# Design review: a minibinder for a Pseudomonas integrating conjugative element protein

Target, a Pseudomonas integrating conjugative element protein or possibly one domain of it: MPVRTARMTPGTVQGRIINAPGLQPLFLVGDDETSRRWLQERGAVLKQMQAVGLVVNVATPERLAVVRSWLPDALVSPASGDELSQRLGLNHYPVLITPTAIEQ

Starting binder, 73 residues: DDDDDDEDFDEIFDEMAASFGDSSLLQALVSIARKAAKKAAKKSRKKRRKFIEKQKKYIQQWLELLAELANQQ

Backbone model:
């Protein structure tokens, strides 16, 4: 840390259909208020699908611990989201990637 | 040789991490997979091996998706 994702900012993600059977569901979040609200609103769904997450914008271990506290049952790792942003055309977080969709 | 022990599953994930180089996504997926397998290992040795194979398949699916997207340029 710090972990930064130059290609992504908090914002709205337009949903789209994909076909990736067996893909581990993965969410991308930052340490911002939009990500906090999203994690707490989506928490039950994310837990049910056993999604794991990347914290793509976090400056310190202390802030990472705050993000972990918003959904403590989920496994997350700090990591740049720039690779996914470039490959999937993602410009904003929070976002969830599942076998059938990329959606907020 | 001892794929059923905790020491062996760390080696499996260490080998994957070494092969993924500077990919921050793949490194994070290995870290998450290691944590998930470690939690499962506390319950049963047989469930631990099954969980490790599941984590390997998840990482492989991400590798396949990334490979498909890289070829769309």
């Amino acid at each position: 840390m710090p972990v930064r994702t130059a290609r992504m900012t908090p914002g709205t993600v337009q949903g789209r259909i994909i076909n990736a059977p067996g893909l581990q569901p993965l969410f991308l979040v930052g340490d911002d208020e939009t990500s906090r609200r999203w994690l707490q609103e989506r928490g039950a769904v994310l837990k049910q699908m056993q999604a794991v997450g990347l914290v793509v914008n976090v400056a310190t271990p202390e802030r990472l611990a705050v993000v972990r506290s918003w959904l403590p049952d989920a496994l997350v790792s700090p990591a740049s989201g720039d690779e996914l942003s470039q490959r999937l055309g993602l410009n904003h977080y929070p976002v969830l990637i599942t076998p059938t969709a990329i959606e907020q | 040789d001892d794929d059923d022990d905790d020491e062996d599953f760390d080696e499996i994930f260490d080998e994957m991490a070494a092969s993924f180089g500077d990919s921050s996504l793949l490194q994070a997926l290995v870290s998450i997979a290691r944590k998930a397998a470690k939690k499962a290992a506390k319950k049963s040795r047989k469930k631990r091996r099954k969980f490790i194979e599941k984590q390997k398949k998840y990482i492989q699916q991400w590798l396949e998706l990334l490979a498909e997207l890289a070829n769309q340029q």

The site combines a hydrophobic surface, including target L23, L26, V52, L75, L84, L88 and I97, with the charged target residues R68, E83 and R87. Binder helix 2 lays I32 against the target's strands, while helix 3 presents Y58, Q61, W62, L65, L66 and L69.

All structures and binding outcomes here come from computation, not experiment. Each mutant is made from, and compared with, the best design so far, called the parent. Residues belong to the binder unless marked as the target's.

## 1. S31E

Set against the parent, the S31E mutant is predicted to bind about equally well. S31 only grazes target S77, and glutamate finds no steady partner, while K35 loses its packing against target L75. The extra length and charge appear to offer nothing here, so the parent stays.

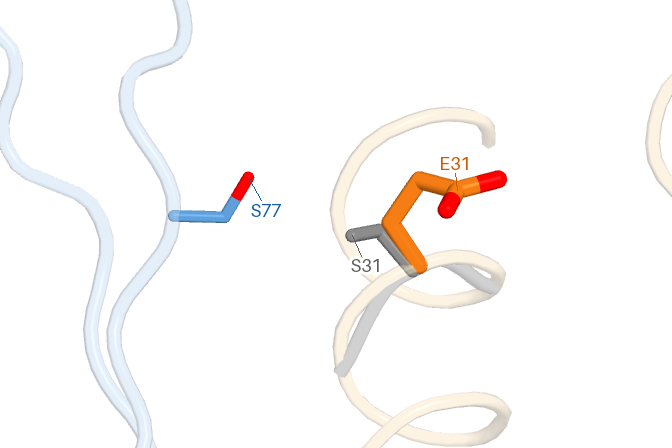
S31E near target S77, with the old side chain in gray, the new one in orange and target residues in blue. Only one of the repeated predictions is pictured each time, with dashes for its possible hydrogen bonds; some don't hold up in repeat predictions, and the text doesn't count them.

## 2. L25I/A36V

L25I/A36V is expected to leave binding essentially unchanged. I25 keeps the leucine's contact with target L84 and adds packing and a backbone hydrogen bond to target E83. V36, like the alanine, only brushes target L75. These conservative substitutions seem tolerated, but the added contacts bring no clear gain and neither is kept.

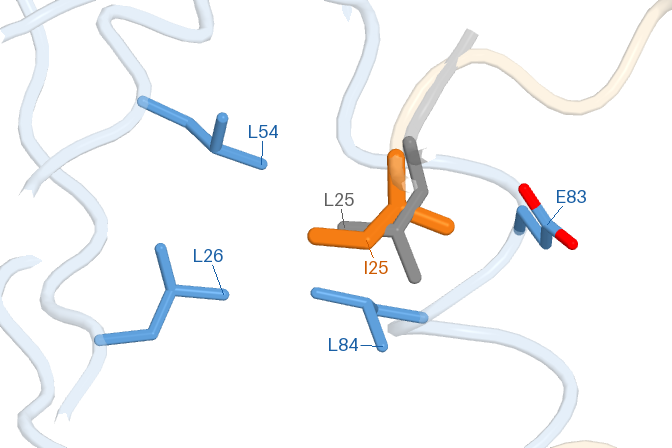
L25I with target L26, L54, E83 and L84.

## 3. L29T/A70Y

Once L29T/A70Y is made, the predicted interaction is severely undermined, and no reliable pose emerges. In the parent, L29 lightly touches target Q24 and L26, and A70 grazes target R87. Such slight contacts do not explain the drop. Threonine may weaken helix 2 or its packing, or tyrosine may crowd the interface. Both are discarded.

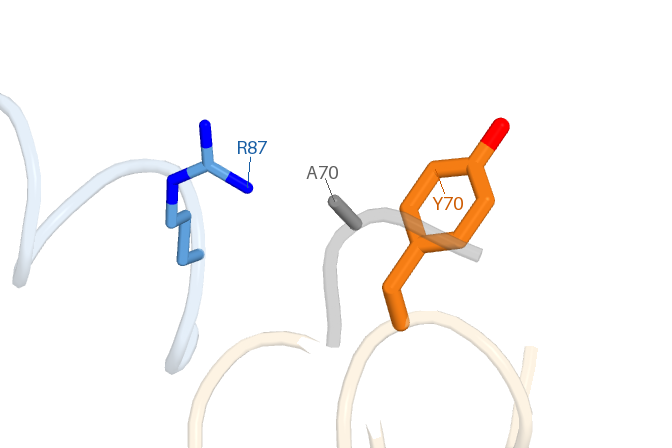
A70Y beside target R87.

## 4. S24T/W62L

The S24T/W62L mutant falls far below the parent in predicted binding and cannot be placed with confidence. The parent's S24 hydrogen-bonds to the backbone of target S80. Its W62 packs against target L23, L26, L84 and I97 and hydrogen-bonds to the backbone of target Q24. Leucine has neither the indole's broad face nor its donor, which makes it the likelier cause, though S24T may contribute. The parent stands.

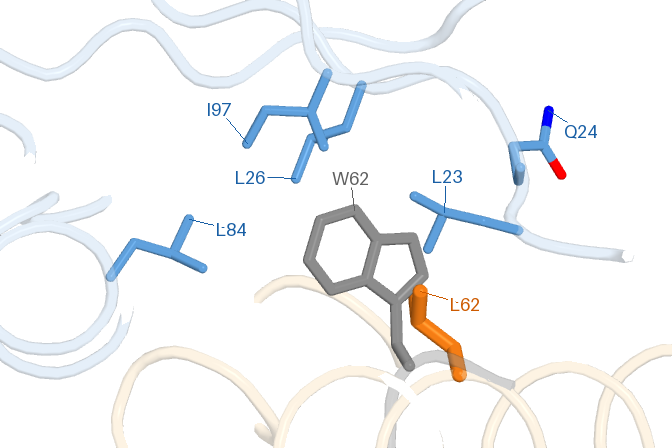
W62L among target L23, Q24, L26, L84 and I97.

## 5. K35W/Y58T

Compared with the parent, K35W/Y58T shows inferior predicted binding. W35 still packs against target L75 and removes a positive charge from beside target R68, which ought to help. T58 still touches target Q24, but with a much smaller side chain. Losing the aromatic surface at 58 may outweigh the charge relief, or tryptophan may fit poorly. Neither is retained.

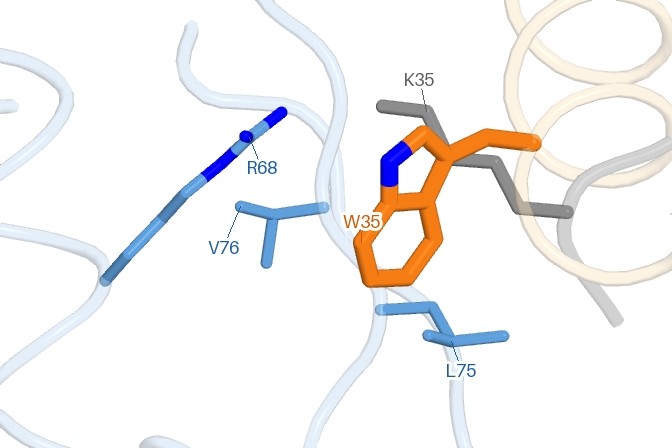
K35W with target R68, L75 and V76.

## 6. Q61N

Q61N is predicted to strengthen binding. Glutamine packs against target G22 and L23, whereas asparagine stays against target G22 and hydrogen-bonds to its backbone. L66 also gains packing with target R87. The shorter amide probably has the right reach for this loop, where glycine leaves the backbone accessible. This mutant becomes the parent.

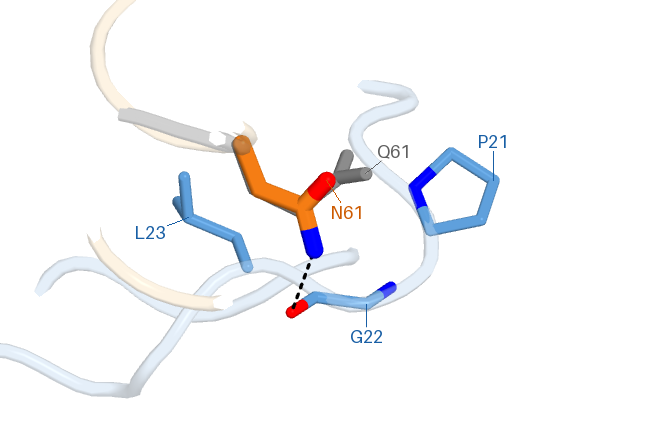
Q61N beside target P21, G22 and L23.

## 7. S24N/L66Q

With S24N/L66Q in place, the modelled interaction is much weaker. S24 packs against target S80 in the parent, while N24 instead makes a backbone hydrogen bond to target E83. Q66 trades the leucine's packing with target R87 for a hydrogen bond, also to target E83. Both mutants that replace S24 fare very poorly, hinting that a small serine suits this spot, although neither isolates it. The pair is dropped.

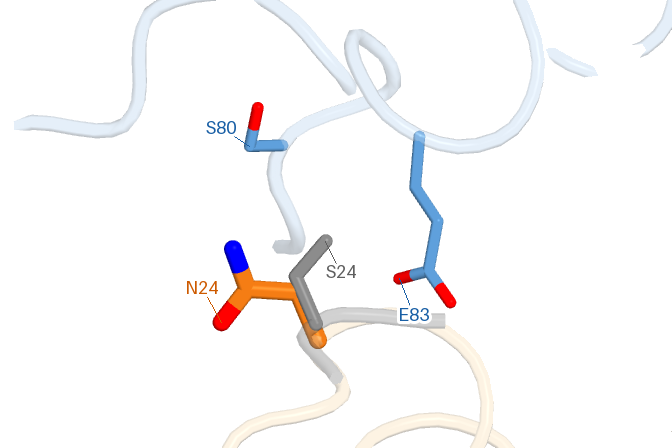
S24N with target S80 and E83.

## 8. S23F/I32W

S23F/I32W underperforms the parent by a wide margin in predicted binding. F23 packs against target E83 and R87 but gives up the serine's hydrogen bond to target E83. W32 retains the isoleucine's partners, target V52, L75, V76 and S77, reaches target L26, G53 and L54, and hydrogen-bonds to target S77. Meanwhile, W62 loses contact with target L84. The added bulk may shift the binder out of its preferred fit, and neither substitution is kept.

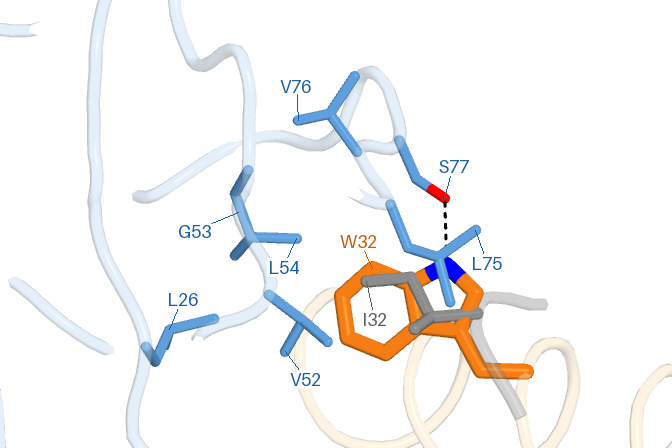
I32W against target L26, V52, G53, L54, L75, V76 and S77.

## 9. Y58H/N61D

Measured only in the model, binding of Y58H/N61D is inferior to the parent's. H58 keeps the packing with target Q24 and adds a hydrogen bond to it. D61 rests against target L23 and loses the bond to the backbone of target G22. Aspartate lacks asparagine's side-chain donor, a plausible cost, but the histidine could also be responsible. The parent remains.

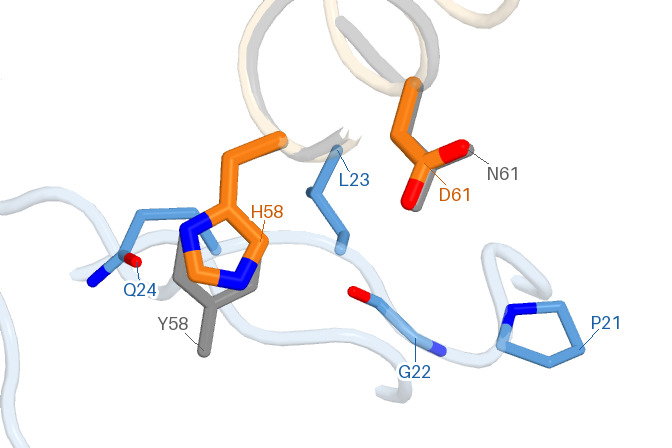
N61D and Y58H with target P21, G22, L23 and Q24.

## 10. I32Y/E68Y

I32Y/E68Y is expected to weaken binding sharply, and the model settles on no dependable pose. E68 has no steady target contact in the parent, whereas I32 sits against target V52, L75, V76 and S77. Together with the I32W mutant, this suggests that the strand surface prefers a compact aliphatic group to a large ring, though both tests include another substitution. Neither tyrosine goes forward.

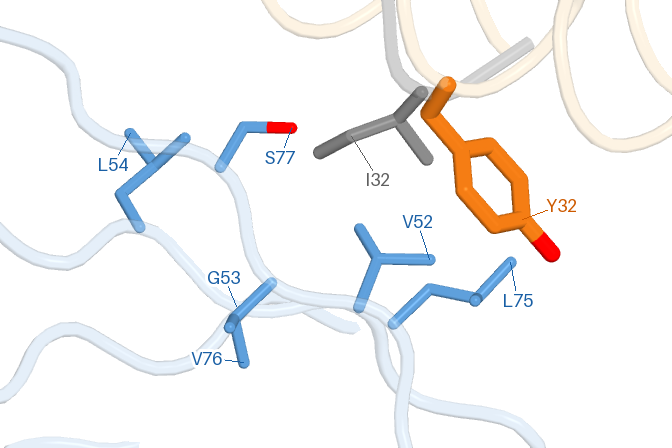
I32Y with target V52, G53, L54, L75, V76 and S77.

## 11. E11K/Y58H

Once E11K/Y58H is introduced, the predicted interaction is weakened. Position 11, in helix 1, has no steady target contact as either residue. H58 again packs against and hydrogen-bonds to target Q24. An indirect effect of the charge reversal is possible, but every mutant lacking Y58 ranks below its parent, suggesting that the larger ring matters more than this bond. The parent is unchanged.

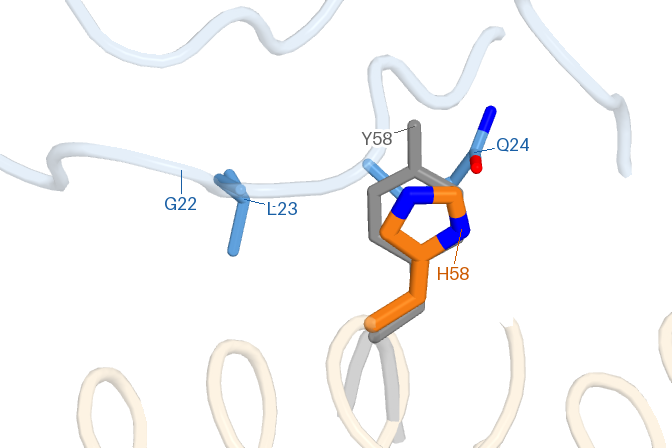
Y58H with target G22, L23 and Q24.

## 12. S31T/K35Q

S31T/K35Q outperforms the parent in predicted binding. T31, like the serine, only skims target S77. Q35 removes the like charge near target R68, packs against target L75 and hydrogen-bonds to the backbone of target V76. K39 also gains contact with target L75. Since the K35W mutant removes the same charge without a net benefit, glutamine's fit and hydrogen bond may matter too. Both substitutions are carried forward, with their separate shares unresolved.

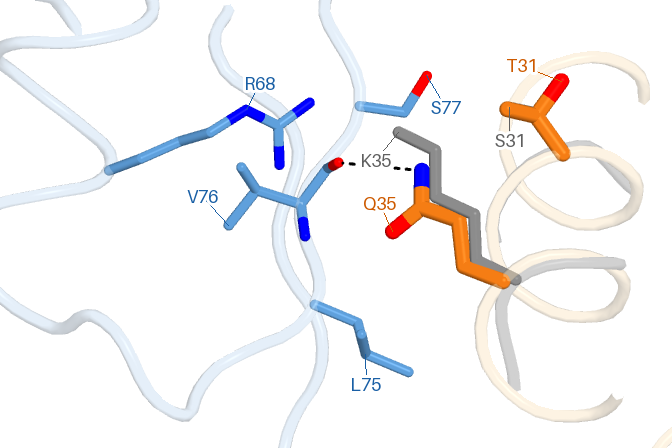
K35Q and S31T with target R68, L75, V76 and S77.

## 13. L29N/L66F

Against the parent, L29N/L66F has far inferior predicted binding and yields no trustworthy pose. The parent's L66 packs against target R87 and bonds to it through the backbone, an arrangement phenylalanine might crowd. L29 hardly touches the target, yet both mutants with a polar residue there lose a reliable pose, so it may support the binder's own packing. Both substitutions are set aside.

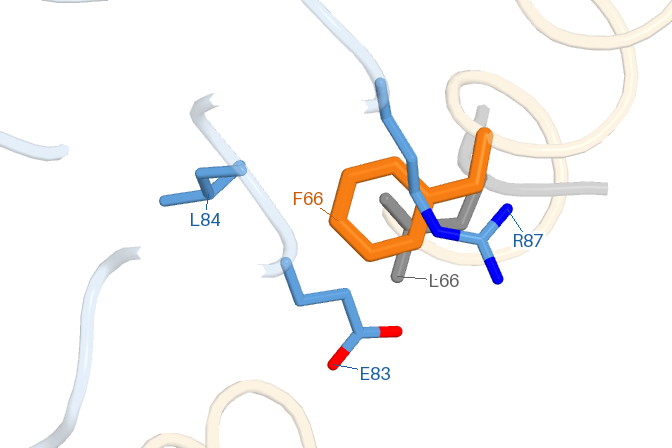
L66F with target E83, L84 and R87.

## 14. L65F/L66N

L65F/L66N is predicted to tighten binding. L65 reaches only target L23, while F65 also covers target A20 and L88. N66 exchanges the contacts with target R87 for a hydrogen bond to target E83, and A70 now packs against target R87. Fuller coverage of the hydrophobic patch is a plausible source of the gain. Q66 also bonds to target E83 in the much poorer S24N/L66Q mutant, so that bond alone guarantees nothing. This mutant is the new parent.

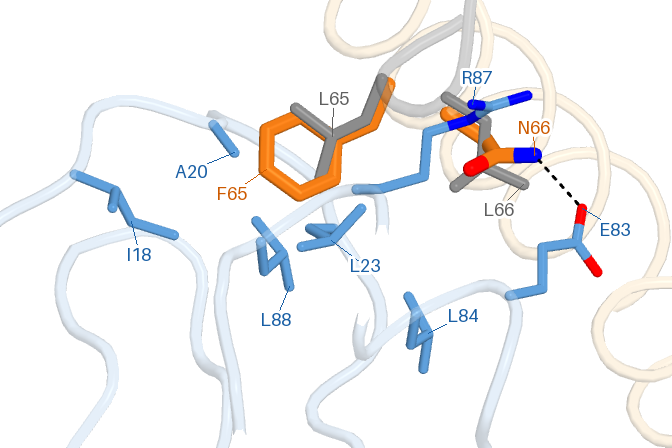
L65F and L66N with target I18, A20, L23, E83, L84, R87 and L88.

## 15. A28G/K39R/K43L/K46R

Once A28G/K39R/K43L/K46R is made, the computed interaction is strengthened. R39 preserves the lysine's packing against target L75 and adds a hydrogen bond to the backbone of target D73. G28, like alanine, only grazes target L54, S77 and A79, and positions 43 and 46 make no steady target contact before or after. Arginine's long reach and donor-rich tip offer the most direct explanation, but K39R is not tested alone. All four substitutions enter the parent.

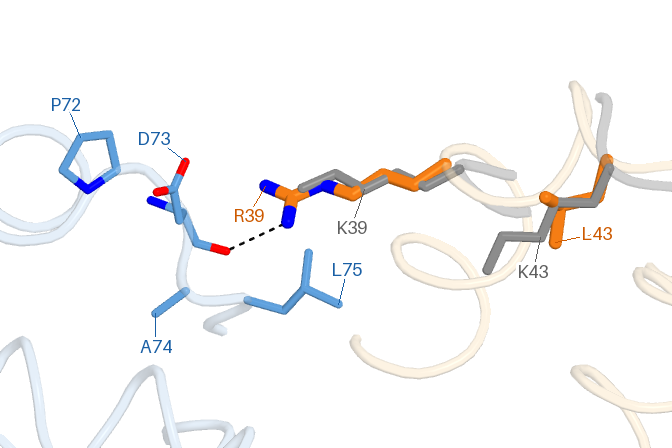
K39R and K43L with target P72, D73, A74 and L75.

## 16. A37M

A37M roughly matches the parent in predicted binding. Neither alanine nor methionine makes steady contact with the target, consistent with a position outside the interface. R39 picks up a hydrogen bond to the backbone of target P72 without evident benefit, and the substitution is not kept.

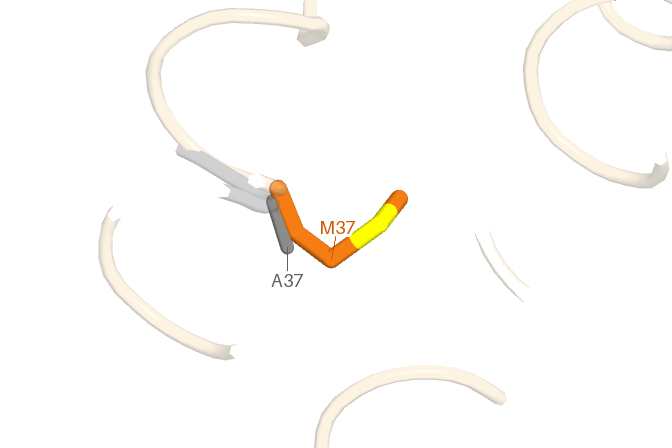
A37M, with no target residue close enough to be drawn.

## The resulting design

The best design is mutant 15, which carries A28G/S31T/K35Q/K39R/K43L/K46R/Q61N/L65F/L66N. It is predicted to bind far better than the starting binder, and its interface is modelled with confidence.

Final binder: DDDDDDEDFDEIFDEMAASFGDSSLLQGLVTIARQAAKRAAKLSRRKRRKFIEKQKKYIQNWLEFNAELANQQ

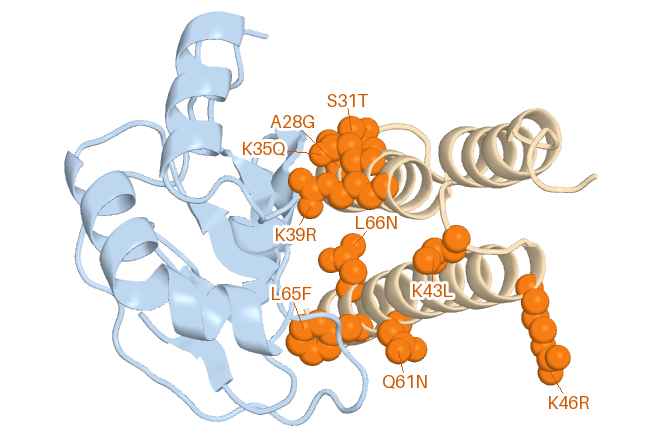
The whole final complex, with the target in pale blue, the binder in pale orange and side chains that differ from the start as orange spheres.

## What the predictions favor

The predictions favor hydrophobic side chains matched to each patch. W62 covers target L23, L26, L84 and I97, F65 spans target A20, L23 and L88, and the compact I32 lies on the strands. Leucine or isoleucine at 25 meets target L84, L69 meets target R87 and L88, and Y58 rests against target Q24.

Around these, they favor polar groups that reach the target's backbone: N61 to target G22, a neutral Q35 to target V76, R39 to target D73 and S24 to target S80. S23 and N66 supply hydrogen bonds to target E83. Of the retained substitutions, only Q61N shows its benefit in isolation.

They argue against large rings at 32, polar residues at 29, smaller side chains at 58 or 62, aspartate at 61 and replacing S24, though all these warnings rest on paired substitutions. Extra contacts alone are a poor guide, since several mutants gain them with no predicted improvement in binding.